# Mutating a nanobody against a BrnT family toxin

The target is a bacterial BrnT family toxin: MEFDWDEGNRHKNLRHGVHDWEIEEAFGGDSSTRPAASHSRFEEERFVIFGRARTSGKYLRIVYTVREIGGHRFIRPISAVEMRQREKRRYRRRQ

The starting nanobody, numbered sequentially rather than by an antibody scheme: QVQLVESGGGLVQAGGSLRLSCAASGFTDNFLNTYWYRQAPGKEREWVAAISYSSGHPRYADSVKGRFTISRDNAKNTVYLQMNSLKPEDTAVYYCNVVSLGLFPGSQNYWGQGTQVTVSA

Predicted structure:
Amino acid sequence: MEFDWDEGNRHKNLRHGVHDWEIEEAFGGDSSTRPAASHSRFEEERFVIFGRARTSGKYLRIVYTVREIGGHRFIRPISAVEMRQREKRRYRRRQ
Amino acid sequence: QVQLVESGGGLVQAGGSLRLSCAASGFTDNFLNTYWYRQAPGKEREWVAAISYSSGHPRYADSVKGRFTISRDNAKNTVYLQMNSLKPEDTAVYYCNVVSLGLFPGSQNYWGQGTQVTVSA
């Protein structure tokens, strides 16, 4: 499984101080995921992952979807921010 | 079976260069990220460099910036660490680490056996 990066999402999270490579690292470590709330049946199903970027040390909360391209499944990041302090404490306790 | 084999270590004088390779075999999926770590005698293992598979974005520890370059040859499933302007403090066993998104969730972490780099004054 790979990441789906294009002009629509690449570098978009720099405004939150998060690099695309930090997002990729957060998926590759100890992480937890849950479905995100859907506003309607017409939206793509969204997920939230809580993970740590290994090389920068950031604790990230990332919203993503899963896309199918050419019969293969891809992770498409939508948004990423650093965890709030309460989220970070909860994440660290579960590690 | 997945294997990572580091190579290219050796003895070199200060100011010299070495190129390390991390060759991967037995992978059936794409790599996510590759990391180089090193461990000097009496010290904890430390991160040196990383490269993202999807973006190819390199990252370096401050101690090696400007001297080391990480690169990837996807056709050979090999990641390289070009080490220039070597210093005695670069002496360590160098390890590659590959993180794969195989059956997400539940990424997989692979380590090589290490290759010795010795830099003499």

Every structure and every effect on binding here comes from computational prediction, not measurement.

## N97F and S107I

What happens when two polar CDR3 residues turn hydrophobic? N97 hydrogen-bonds to the target's R54, while S107 rests on the target's G28 and bonds to its backbone.

Result: Predicted affinity is far lower, and no reliable pose emerges. Neither new side chain can hydrogen-bond, a plausible cause, though their effects cannot be separated.

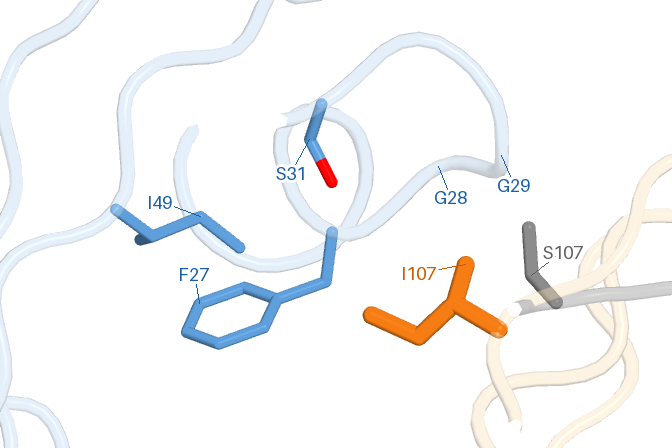
S107I near target F27, G28 and G29, with the old side chain gray, the new one orange and target residues blue. Dashes in these pictures mark polar contacts in a single prediction; the text goes by what most predictions agree on, which may be fewer bonds.

## L32I and L103E

Do residues without a steady target contact matter? L32 in CDR1 and L103 in CDR3 both fit that description.

Result: The variant is expected to be a stronger binder and becomes the baseline. I32 packs against the target's F3, while E103 finds no lasting partner. The binder's N30 and S52 gain hydrogen bonds to the target's M1 backbone and E24, respectively. Isoleucine may fit the aromatic ring better, but either mutation could be responsible.

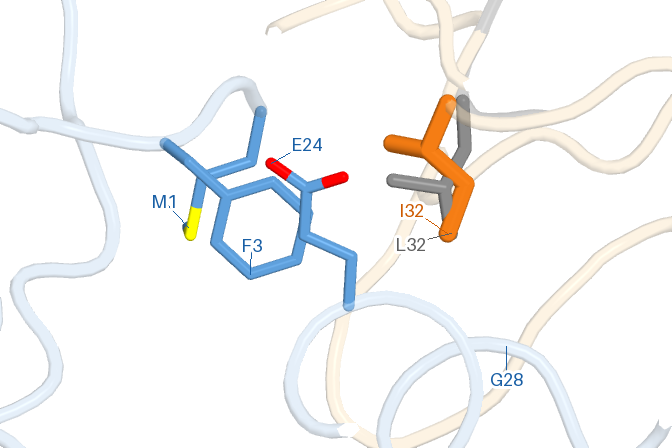
L32I beside target M1, F3, E24 and G28.

## Y35W and H57V

Can two aromatic contacts be reshaped? Y35 in CDR1 lies against the target's E25, R54 and T55 and hydrogen-bonds to E25. H57 in CDR2 touches and hydrogen-bonds to the target's W21.

Result: The pair scores below the baseline. W35 still covers E25 and R54 but bonds to T55 instead, and V57 keeps only the packing on W21. Either original hydrogen bond may be missed.

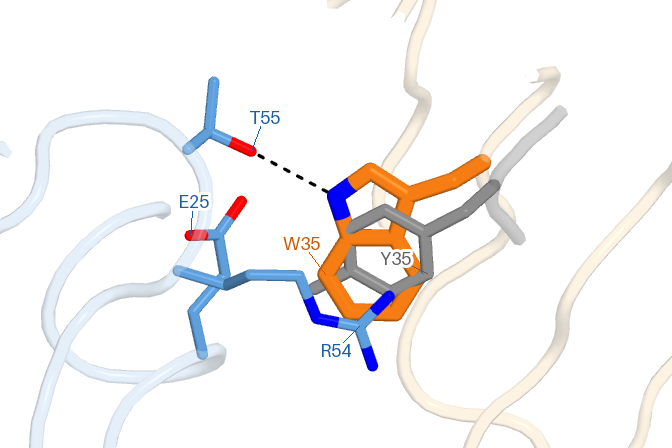
Y35W with target E25, R54 and T55.

## A50G

How much does one methyl group count? A50 in CDR2 only grazes the target's T55.

Result: Its removal is predicted to be very damaging. G50 has no steady contact, but so small a loss hardly explains the outcome. Glycine may loosen the binder's strand.

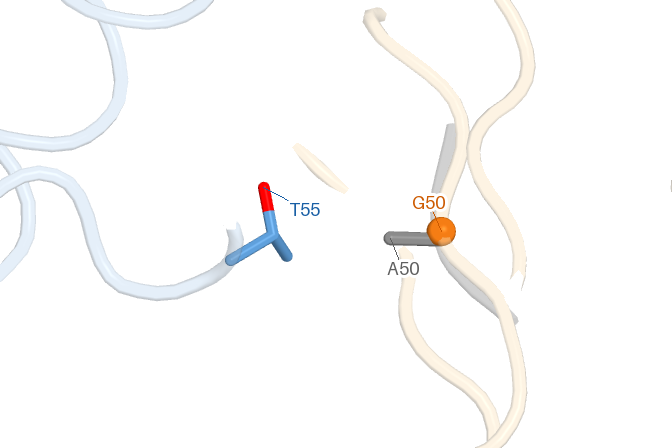
A50G next to target T55.

## R59L

Can leucine stand in for a CDR2 arginine? R59 lies against the target's W21, forms a salt bridge with E25 and hydrogen-bonds to T55.

Result: This is expected to be a much weaker binder. L59 retains only the W21 packing, and the binder's N30 and H57 each lose a hydrogen bond. Despite new packing elsewhere, this acidic patch appears to need the positive charge.

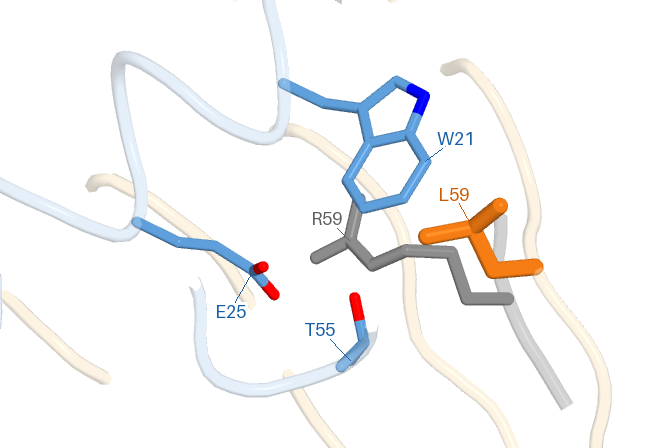
R59L with target W21, E25 and T55.

## Y35S and S107H

What if one contact shrinks while another grows? The binder's Y35 spans target E25, R54 and T55, and its S107 bonds to the target backbone at G28.

Result: The variant scores far below the baseline, with no dependable pose. Serine probably leaves a gap at 35, and histidine may crowd the target backbone.

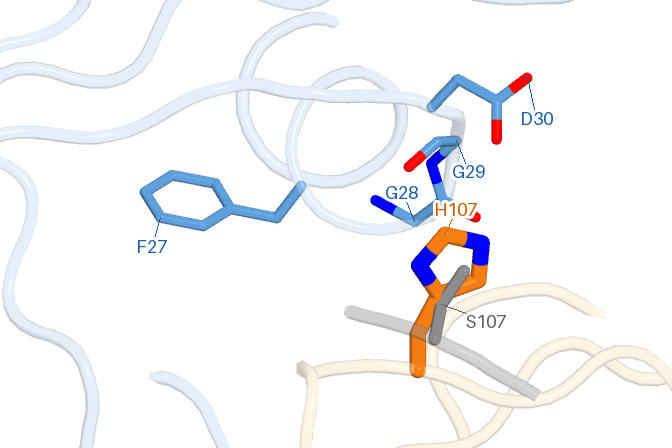
S107H overlaid on the earlier pose, near target F27, G28 and G29.

## I32V and A50F

Can bulk move from CDR1 to CDR2? I32 touches the target's F3, and A50 brushes its T55.

Result: Predicted affinity is lower. V32 loses F3, while F50 reaches target W21, E25 and T55. The binder also loses R59's salt bridge and S52's bond to E24, so the ring may disturb its polar neighbors, although the shorter valine could contribute.

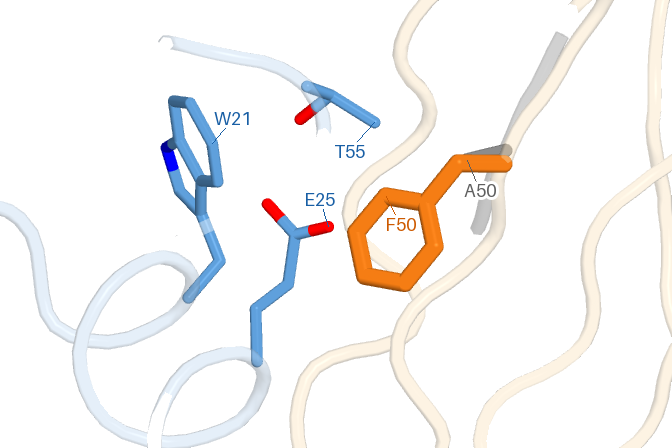
A50F among target W21, E25 and T55.

## N33L

How does a hydrophobic residue fare beside two acids? N33 in CDR1 makes only glancing contact with the target's E24 and E25.

Result: The mutation is predicted to improve binding and joins the baseline. L33 packs against E25, probably using the nonpolar stem of the glutamate. The binder's S55 gains a hydrogen bond to E24, and its N30 trades the M1 bond for packing on target E2.

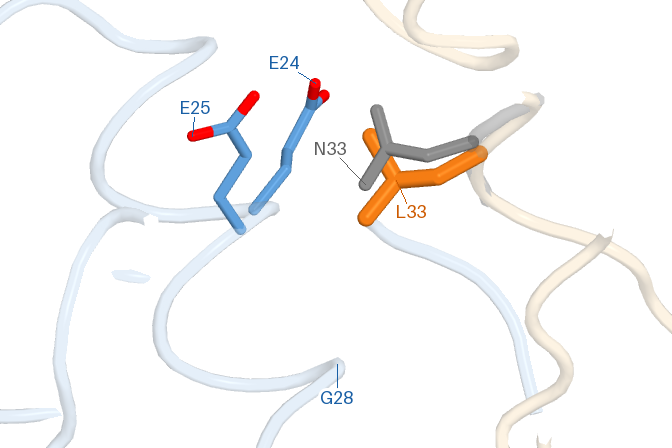
N33L with target E24, E25 and G28.

## S55T and G102S

What do two small additions do? The binder's S55 in CDR2 bonds to target E24 through both backbone and side chain. G102 in CDR3 skims the target's M1.

Result: The pair scores above the baseline and is carried forward. The binder's T55 gives up E24 to pack on target W5, while S102 still hardly meets M1. The binder's Y53 and L101 gain packing on target E2 and M1, respectively. A snugger fit around the target's N-terminus may explain the gain, though neither mutation is tested alone.

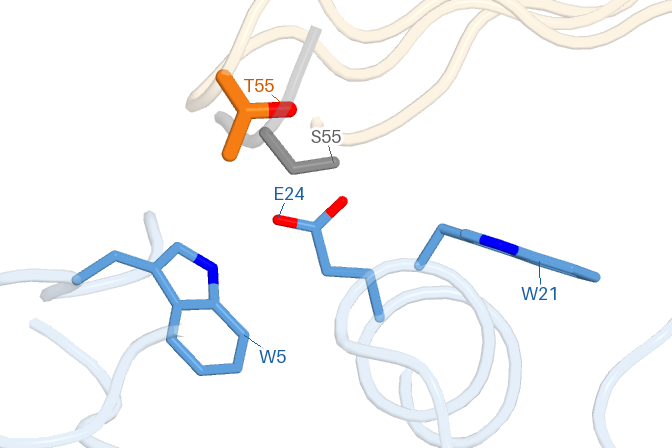
S55T near target W5, W21 and E24.

## V99N and S107V

Can CDR3 swap its polar and nonpolar roles? V99 and S107 both rest on the target's G28, and S107 now bonds to the backbone of both G28 and G29.

Result: The swap is predicted to impair binding severely, and the pose shifts. N99 bonds to the target's F27 backbone, and V107 moves against F27, Y64 and I75. The binder's N30 and Y35 lose their bonds to target E2 and E25. The new contacts seem a poor trade for the original anchors.

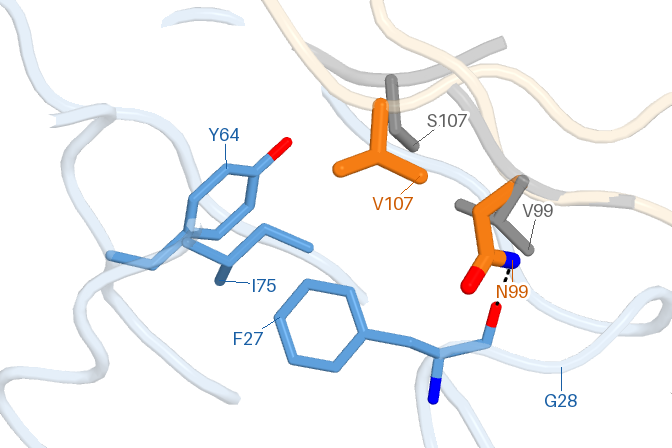
S107V and V99N with target F27, G28, Y64 and I75, the old binder overlaid on the new pose.

## D29Y and S107L

Is there room for larger residues in two loops? D29 in CDR1 grazes the target's M1, while S107 in CDR3 holds the backbone of target G28 and G29.

Result: Predicted affinity falls steeply, and the binder changes position. Y29 remains marginal, L107 lies against target F27, and the binder's Y37 loses its bond to target R54. Every replacement of S107 has come with a large drop, suggesting that its small hydroxyl side chain matters, although each had a partner mutation.

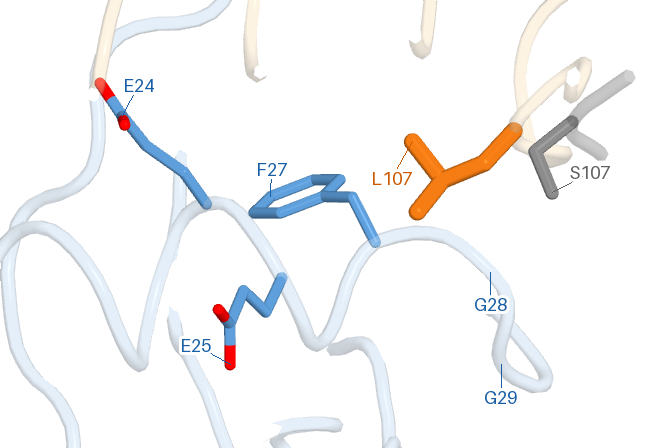
S107L near target E25, F27, G28 and G29.

## Y35F and L101I

How do two conservative mutations fare? Y35's hydroxyl bonds to the target's E25. L101 in CDR3 packs among target M1, F3 and F27 and makes a backbone hydrogen bond with M1.

Result: A weaker binder is expected. F35 keeps its packing but cannot bond to E25. I101 keeps the backbone bond and F27, losing the packing on M1 and F3. Both the hydroxyl and leucine's shape may count.

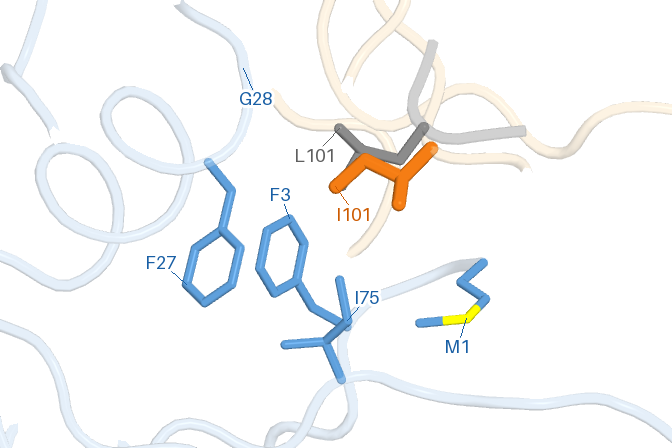
L101I among target M1, F3 and F27.

## D29L and S102R

Would longer side chains help near the target's N-terminus? The binder's D29 and S102 each just brush target M1.

Result: The pair is predicted to be tolerated, scoring about level with the baseline, which stays. L29 has no steady partner, R102 remains peripheral, and the binder's N30 moves from target E2 to M1. Both mutated positions probably sit too far out to matter much.

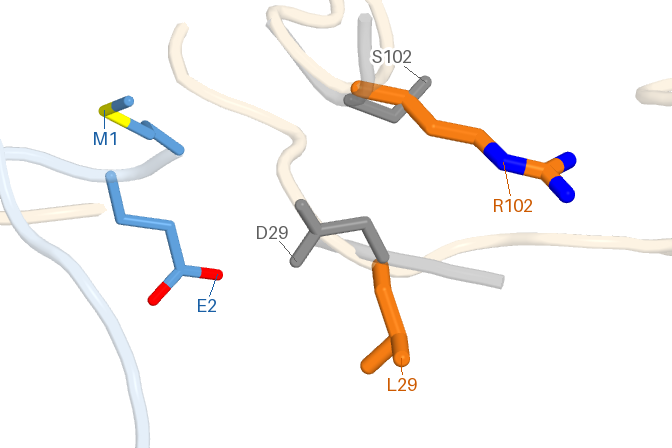
D29L and S102R beside target M1 and E2.

## S54F

Can an aromatic ring make use of a light contact? The binder's S54 in CDR2 sits at the fringe of target F3, W5 and E24.

Result: The variant scores below the baseline. F54 packs on target E2 and F3, but the binder's Y53 loses E2 and its L33 loses E24. The ring may displace contacts as much as add them.

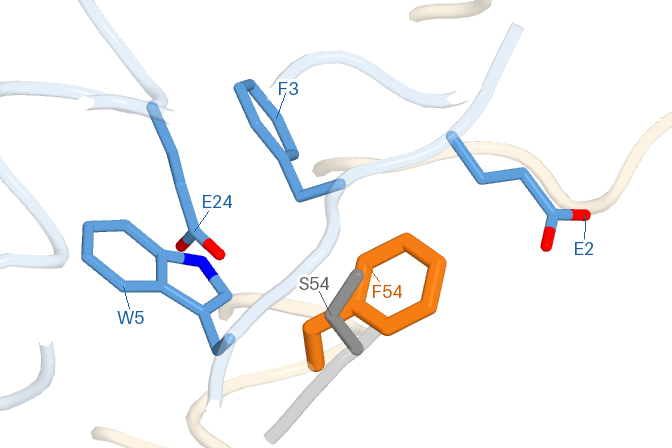
S54F with target E2, F3, W5 and E24.

## S52R and N97T

Can other polar residues take over two hydrogen bonds? S52 in CDR2 bonds to the target's E24, and N97 in CDR3 to its R54.

Result: The combination is predicted to be highly damaging and yields no trustworthy pose. Arginine complements E24 in charge but may be too large, while threonine may fall short of R54.

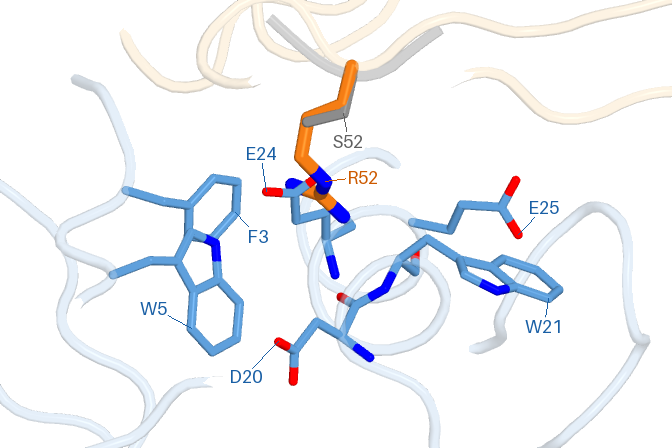
S52R overlaid on the earlier pose, near target W21, E24 and E25.

## N109D

What does a negative charge do opposite an arginine? N109 in CDR3 hydrogen-bonds to the target's R54 and G28 backbone.

Result: Predicted affinity is essentially unchanged, and the baseline keeps N109. D109 forms a salt bridge with R54 but loses the G28 bond, and the two effects may cancel.

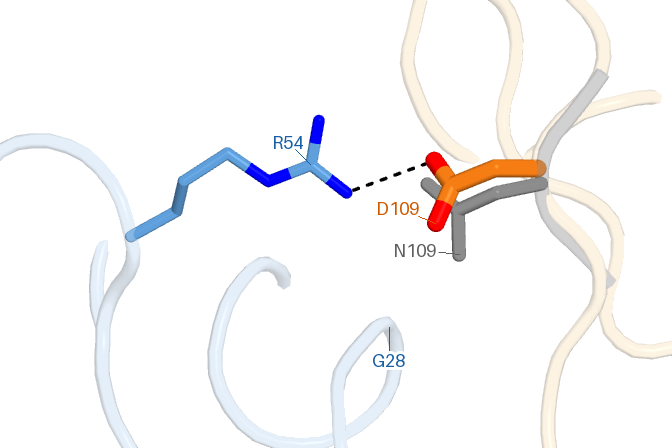
N109D with target G28 and R54.

## S52I and L101I

Does isoleucine suit a polar site and a hydrophobic one? The binder's S52 bonds to target E24, and its L101 nestles among target M1, F3 and F27.

Result: The variant is expected to be a far weaker binder. I52 packs on target W21 and E24 without the hydrogen bond, I101 retains only F3, and the binder's R59 loses its salt bridge. The drop exceeds that of Y35F with L101I, hinting that 52 needs a small polar residue.

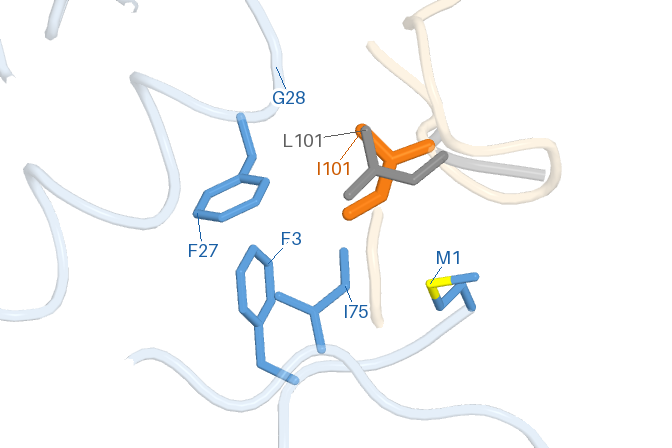
L101I with target M1, F3, F27 and I75.

## L33K

How does lysine compare with leucine beside the acids? The binder's L33 now packs against both E24 and E25 of the target.

Result: Predicted affinity is much lower, and no convincing pose is found. Despite the opposite charges, this site seems to favor compact nonpolar packing, perhaps because burying lysine's charge is costly.

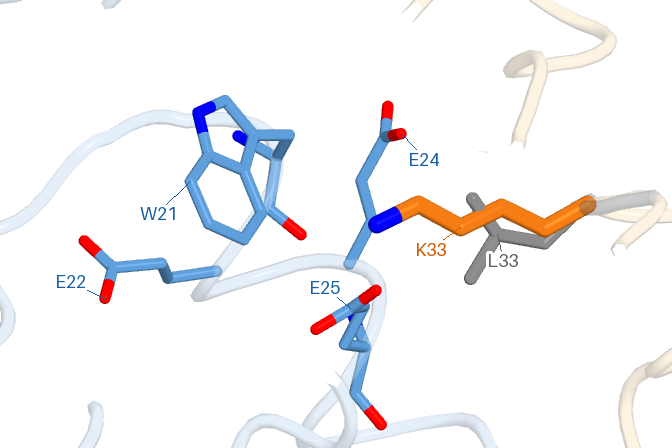
L33K overlaid on the earlier pose, near target W21, E24 and E25.

## The best design

The best design carries L32I, N33L, S55T, G102S and L103E. It is predicted to bind far better than the start, with a confidently modelled interface: QVQLVESGGGLVQAGGSLRLSCAASGFTDNFILTYWYRQAPGKEREWVAAISYSTGHPRYADSVKGRFTISRDNAKNTVYLQMNSLKPEDTAVYYCNVVSLSEFPGSQNYWGQGTQVTVSA

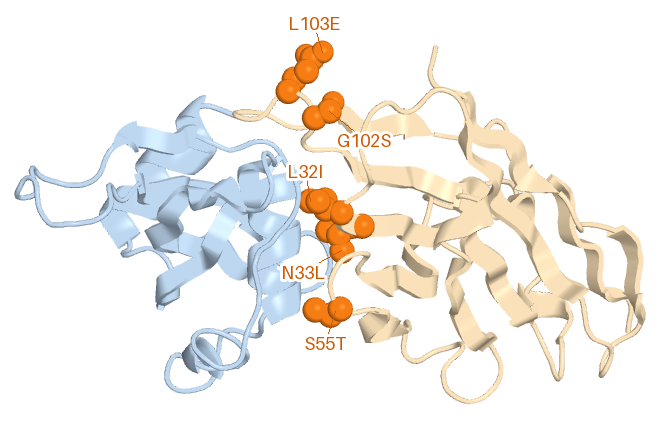
The final complex, with the target pale blue, the binder pale orange and the mutated side chains as orange spheres.

## What this target wants

The predictions favor hydrophobic cover for the target's M1, F3 and F27, supplied by the binder's I32, L101 and F104. F104, never mutated, also reaches target I49, Y64 and I75.

Around target W21, E24 and E25, they favor mixed chemistry: leucine at binder position 33, arginine at 59, and hydroxyls from Y35 and S52. Target R54 takes hydrogen bonds from the binder's Y37, N97 and N109, with aspartate tolerated at 109. The target backbone at G28 and G29 appears to suit serine at 107.

The predictions disfavor glycine at binder position 50, lysine at 33, leucine at 59 and phenylalanine at 54. Paired mutations also argue against bulk at 50, 52 and 107, and against isoleucine at 101. Extra contacts seldom seem to repay the loss of an established polar anchor.